# A nanobody against a NifU N-terminal domain

The target is a NIF system FeS cluster assembly NifU N-terminal domain-containing protein from the Patescibacteria group.

Target sequence: MRGFYGEVILDHYRFPRNRGKIARADFHAEEENDFCGDMVEVSGIVKKGKIKEIKFRGKGCVISQAAASLLTCYAAKKSAAQIKKMGAEDMQKLLGINLSLTRLKCAELSLVTLKKALALKK

Starting nanobody, numbered sequentially along the chain: QVQLQESGGGLVQPGGSLRLSCTASESLSNFYYMGWYRQISGKERELVARIYLKIDFTDYSDSVKGRFTITRDNTKNTVYLQMNSLKRGDTAVYYCNAVADRGDDNEEIWGQGTQVTVSS

Modelled complex:
């Protein structure tokens, strides 16, 4: 259990980066994981094919919220194609832990939400 | 058991530079991340910089962005913190921190701490 709440996870849970909502966003989506009760909303601005600004809101377990914070930091200046290539393994690398299949759903919630948002971008 | 060897601290004037080093006893590929935290006297320990070793990402506290750069040398199992434009407020003990990938029970390691003093 100690590795589950290492310094990076606690830092991003207690002091989330990029928390908020962008009012006239280029991309936006929200997903809820009824299994964990977690919710993540992602919004952002794309400029010259790359994410210029990205924010999240959410509620839920430590893993899902810390993962959302880490993902928004990582995703800045990335293209939609770069995000599309990411999977559960990349979320584990950002969190610095190995996760059971059940916990992977919590870790992936933000990534699934971001991919949905970018796929729906107008 | 992983060991970390730190070096590079000392006394500098405001505006000066220092480079900290943290060498791991095994390959950097065995770690999720390495980095530095610092403890300013009278305050809680805080993140300075973290480099991810399995994904291309670095994370900096707002107070050091643009002034500090964390890098890696895989051949020496070493990460470096280049600290430029140092301010008196950067005076602290700097601790190297690493998390090794051990599957289910990751190993977290802290260095002994390195004093950095910025004073005229």
């Amino acid at each position: 259990m100690r590795g589950f709440y290492g310094e990076v996870i606690l830092d991003h849970y207690r002091f989330p980066r990029n928390r908020g909502k962008i009012a006239r966003a280029d991309f936006h989506a929200e997903e809820e994981n009824d299994f964990c009760g977690d919710m993540v909303e992602v919004s952002g601005i794309v400029k010259k094919g790359k994410i210029k600004e990205i924010k999240f809101r959410g509620k839920g377990c430590v893993i899902s919220q810390a993962a959302a914070s880490l993902l928004t930091c990582y995703a800045a200046k990335k293209s939609a194609a770069q995000i599309k290539k990411m999977g559960a393994e990349d979320m584990q690398k950002l969190l610095g832990i190995n996760l059971s299949l059940t916990r992977l759903k919590c870790a992936e919630l933000s990534l699934v939400t971001l991919k949905k948002a970018l796929a729906l971008k107008k | 058991q992983v060991q970390l060897q730190e070096s590079g601290g000392g006394l500098v004037q405001p505006g000066g530079s220092l480079r900290l080093s943290c060498t791991a006893s095994e390959s950097l590929s065995n770690f999720y991340y390495m980095g530095w935290y610092r403890q300013i006297s009278g305050k809680e320990r805080e993140l300075v910089a973290r480099i991810y070793l399995k994904i291309d990402f670095t994370d900096y506290s707002d107070s050091v962005k643009g002034r500090f750069t964390i890098t890696r040398d895989n051949t020496k199992n070493t990460v470096y913190l280049q600290m430029n434009s140092l301010k008196r407020g950067d005076t602290a003990v700097y601790y190297c921190n690493a998390v090794a990938d051990r599957g289910d029970d990751n190993e977290e390691i802290w260095g002994q701490g390195t004093q950095v003093t910025v004073s005229s």

All structures and binding effects described here are inferred by computation, not observed in experiments.

## CDR2 and the surface around target L94

Is complex formation favoured or disfavoured by K54Q and I55V in CDR2, with D101Y in CDR3? Strongly disfavoured, by prediction. Binder I55 rests against target Y74, D90, K93 and L94, whereas the shorter valine reaches only K93. Q54 still touches target K93, and Y101 keeps the hydrogen bond to target N98. Lost packing at 55 is the likeliest cause, though the swaps are not tested separately.

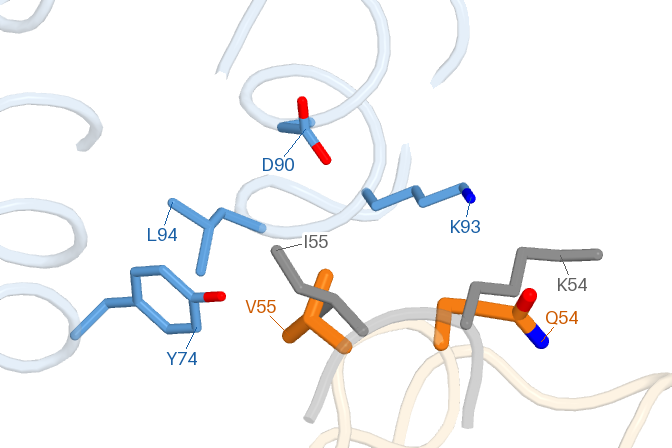
I55V and K54Q beside target Y74, D90, K93 and L94, with old side chains gray, new ones orange and target residues blue. The close-ups each come from a single predicted structure, whose polar contacts are dashed; the text follows the consensus of the predictions, so the two can differ.

Does F57I, in CDR2, improve binding, or is it a liability? It is a large predicted liability. Isoleucine keeps contact with target C73 and Y74 but loses L94, and binder Y32 lets go of target I97 and N98. A flat ring may seat the nanobody better than a branched chain does. The starting sequence remains the working design.

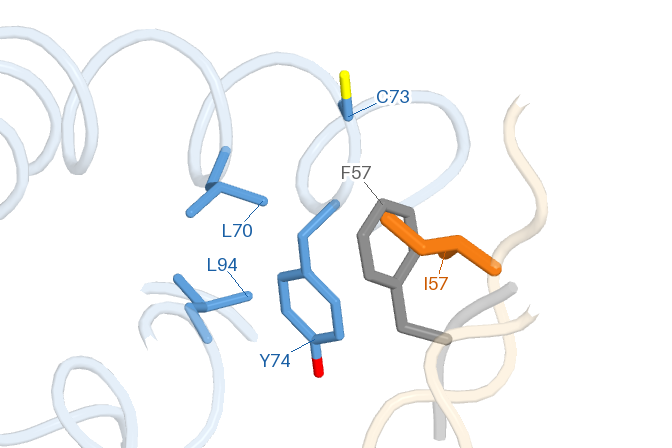
F57I with target L70, C73, Y74 and L94.

Gain, loss or no change from Y33A in CDR1, F57Y in CDR2 and V99I in CDR3? A large predicted loss. The variant has no reliable placement on the target, so its contacts cannot be read. Alanine removes the ring that lay on target V8, and tyrosine adds a hydroxyl to a ring in a largely nonpolar spot. Either could matter.

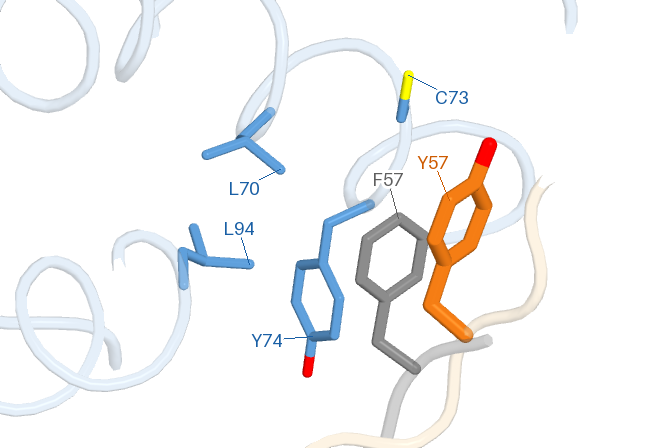
F57Y with target L70, C73, Y74 and L94.

Is it true that Y32F in CDR1, Y52R in CDR2 and V99D in CDR3 would leave binding unaffected? No, predicted binding drops sharply, and the complex is again uncertain. Binder Y32 had hydrogen-bonded to target N98, which a phenylalanine side chain cannot do. The other swaps put charges near target L94 and G96, where shedding water may be costly.

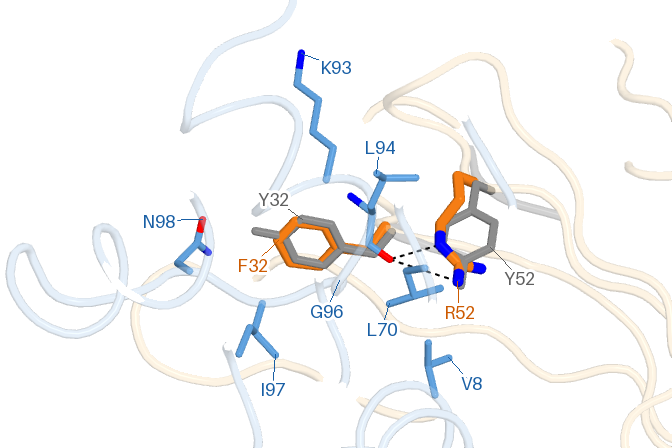
Y32F and Y52R with target V8, L70, K93, L94, G96, I97 and N98.

What would you expect Y52N and I55F in CDR2, with D101S in CDR3, to do to binding? They are predicted to strengthen it, and all three enter the working design. N52 trades packing on target L94 for a hydrogen bond to the target's K93 backbone. F55 covers the same residues as isoleucine with a broader surface, while S101 gives up the bond to target N98. Binder Y33 now lies against target L94 and G96 and bonds to the L94 backbone. The smaller residue at 52 may make room for this, but credit belongs to the set.

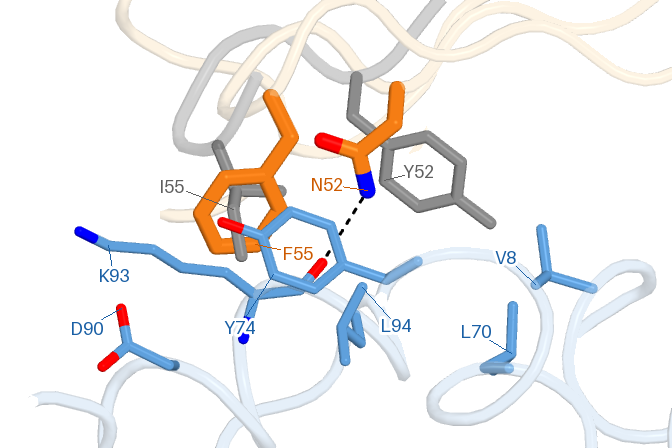
I55F and Y52N with target V8, L70, Y74, D90, K93 and L94.

Would the K54Y variant, changed in CDR2, be a stronger or a weaker candidate? Neither; it is predicted to be about equivalent. Tyrosine leans on target K93 as lysine does, suggesting that charge matters little here. The working design keeps K54.

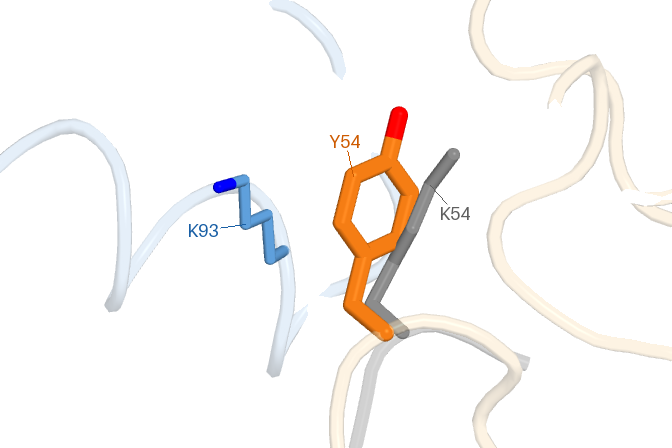
K54Y beside target K93.

## CDR3 and the loop around target N98

Is complex formation favoured or disfavoured by D105Q in CDR3? Neither, in the prediction. Both side chains only graze target N98, so removing the charge probably has little to act on. D105 is retained.

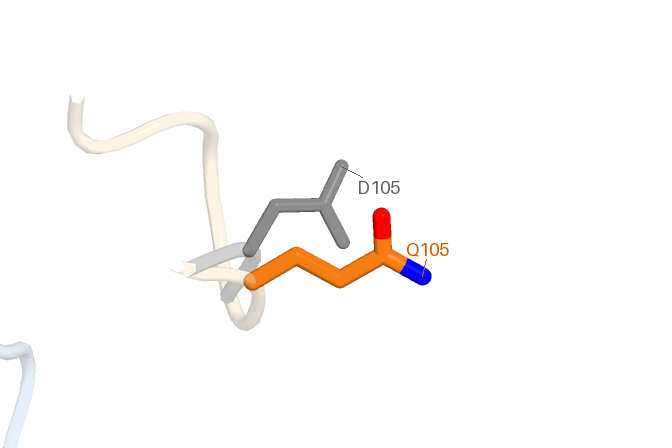
D105Q, with no target residue near enough to be drawn.

Do Y33H in CDR1, with V99W and G103A in CDR3, improve binding, or are they a liability? They are a severe predicted liability. W99 adds contact with target G3, G6 and I97 and bonds to the G96 backbone. However, H33 keeps only target V8, A103 loses the backbone bond to target N98, and binder E108 leaves target G6 and E7. The added bulk apparently cannot repay those losses, and the swaps are dropped.

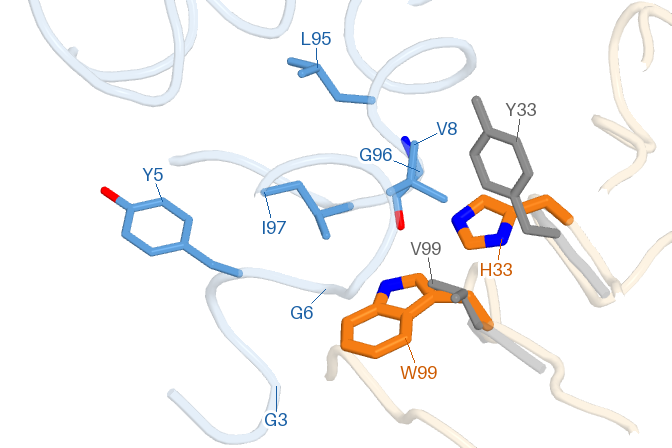
Y33H and V99W with target G3, Y5, G6, V8, L95, G96 and I97.

Gain, loss or no change from R102T in CDR3? Essentially no predicted change. Arginine and threonine both just brush target N98, so this side chain seems peripheral. R102 stays.

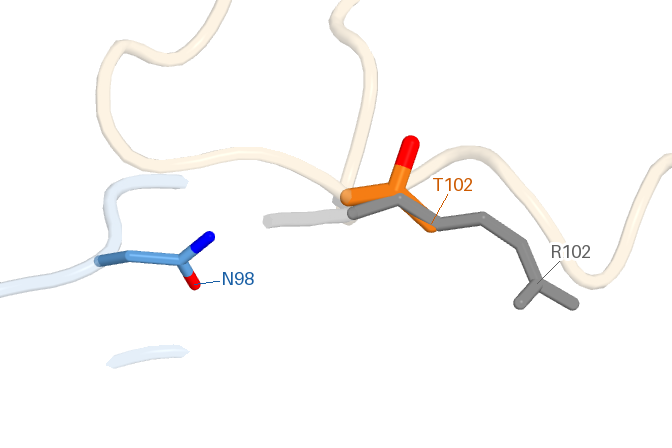
R102T near target N98.

## CDR2 and the patch around target H12

Is it true that D59E, in CDR2, would leave binding unaffected? No, predicted binding rises, and E59 joins the working design. Both acids form a salt bridge with target R17 and sit near the like-charged target D11. Glutamate, longer by one carbon, also hydrogen-bonds to target H12, a contact aspartate made at the start but lacks in the design it is compared with. Extra reach plausibly lets it serve both partners.

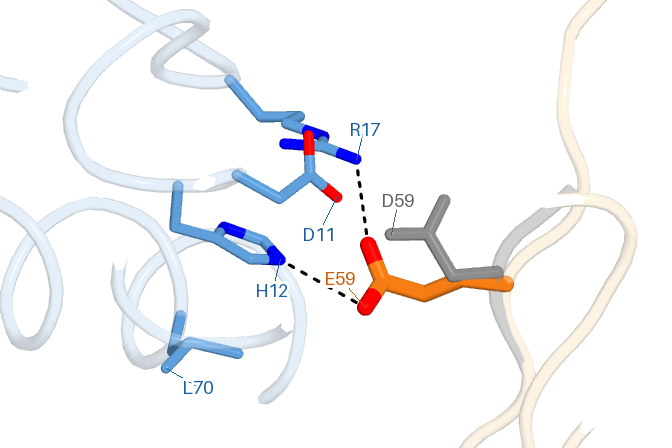
D59E with target D11, H12, R17 and L70.

What would you expect from Y32T in CDR1, R50Y in CDR2 and G103T in CDR3? Much weaker predicted binding, so none is kept. The nanobody shifts, bringing Y50 and other binder residues onto target F4. Y50 bonds to target H12, but E59 no longer does, and arginine's salt bridge to target D11 is gone. T32 loses the tyrosine's packing and its bond to target N98, while T103 preserves its backbone bond there. The changes at 32 and 50 look the more costly.

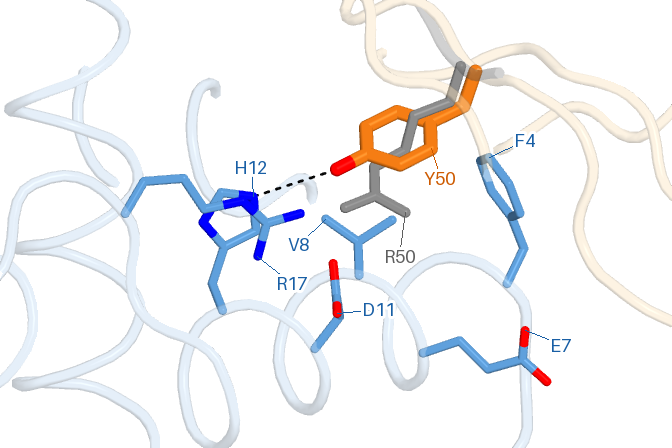
R50Y with target F4, E7, V8, D11, H12 and R17.

## CDR1, CDR2 and the stretch from target K93

Would a variant with Y32S in CDR1, N52V in CDR2 and E108Y in CDR3 be a stronger or a weaker candidate? Far weaker, the prediction suggests. S32 packs only against target G96. Valine's side chain cannot reproduce N52's bond to the target's K93 backbone, and Y108 loses the bond to the target's E7 backbone. A new salt bridge from binder K54 to target D90 does not appear to compensate, and the working design stands.

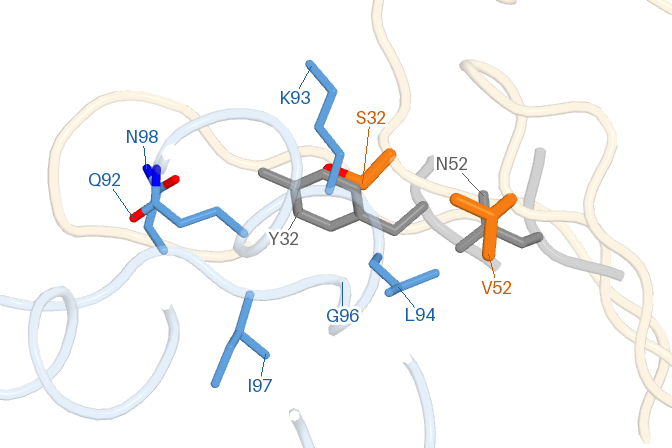
Y32S and N52V with target Q92, K93, L94, G96, I97 and N98.

Is complex formation favoured or disfavoured by Y33E in CDR1, F55Y in CDR2 and D105N in CDR3? Heavily disfavoured in the model, which gives no dependable complex. Glutamate replaces a ring lying on target V8 and L94 with a charge, and Y55 adds a hydroxyl to a closely packed ring. Either is a likelier cause than N105, since an amide was tolerated there earlier. The set is discarded.

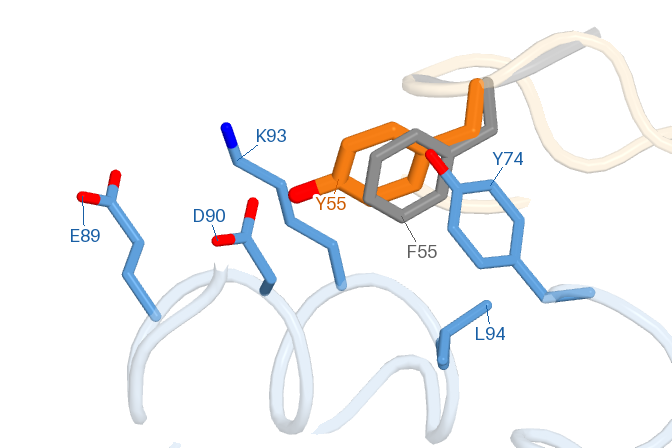
F55Y, overlaid on the working design's pose, with target Y74, E89, D90, K93 and L94.

## CDR3 and the target's N-terminus

Do V99R, A100L and D105Q, all in CDR3, improve binding, or are they a liability? They improve predicted binding and are carried forward. Binder V99 hardly meets target G96, but arginine hydrogen-bonds to the backbones of target G3, F4 and G96. Its long chain and spread of donors suit backbone carbonyls. L100 and Q105 make no steady contact, and D105Q alone was neutral, so R99 probably drives the gain, although L100 could help shape the loop.

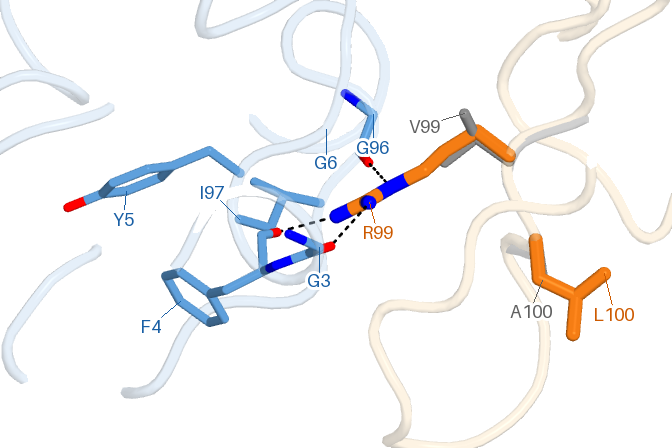
V99R and A100L with target G3, F4, Y5, G6, G96 and I97.

Gain, loss or no change from N52M and F57I in CDR2, with N106M in CDR3? A large predicted loss. The methionines trade bonds to the target's K93 and N98 backbones for packing, M52 on target V8 and M106 on target G96, I97 and N98. I57 still touches target C73 and Y74, yet binder Y32 loses target I97 and N98, as with F57I alone. All three swaps could contribute, and none is kept.

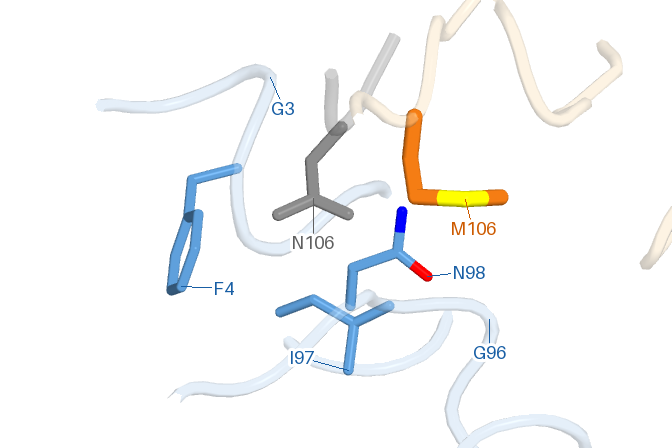
N106M with target G3, F4, G96, I97 and N98.

## What the target wants from a binder

The best design carries Y52N, I55F, D59E, V99R, A100L, D101S and D105Q. It is predicted to bind far better than the start, with a confidently modelled interface.

Final sequence: QVQLQESGGGLVQPGGSLRLSCTASESLSNFYYMGWYRQISGKERELVARINLKFDFTEYSDSVKGRFTITRDNTKNTVYLQMNSLKRGDTAVYYCNARLSRGDQNEEIWGQGTQVTVSS

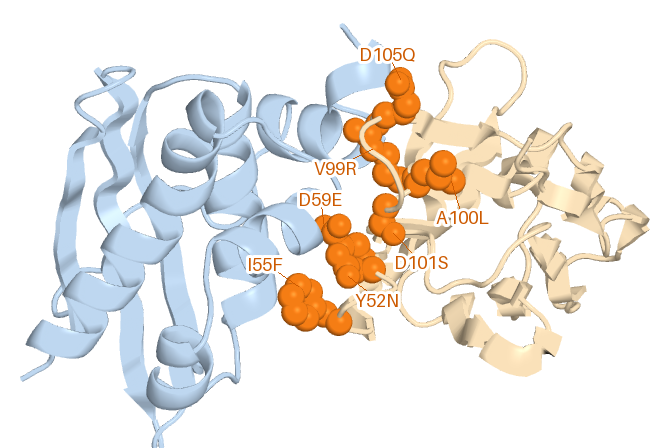
The whole final complex, with the target pale blue, the binder pale orange and side chains that differ from the start as orange spheres.

The predictions favour aromatic rings along the target's Y74 and K93–N98 surfaces: binder Y32, Y33, F55 and F57. They also favour polar partners for the target's backbone: binder N52 at K93, R99 at G3, F4 and G96, N106 at N98, and E108 at E7. Binder G103 bonds to target N98 through its own backbone, and framework residues Y37 and W110 rest on target E7.

At the charged patch, the favoured arrangement pairs binder R50 with target D11, and the longer acid E59 with target H12 and R17. Binder positions 54, 102 and 105 tolerate the single swaps tried.

The predictions argue against isoleucine at binder position 57. Less certainly, because those swaps came in groups, they discourage replacing the tyrosines at 32 and 33, shrinking 55, adding hydroxyls to the rings at 55 or 57, and exchanging the asparagines at 52 and 106 for nonpolar side chains.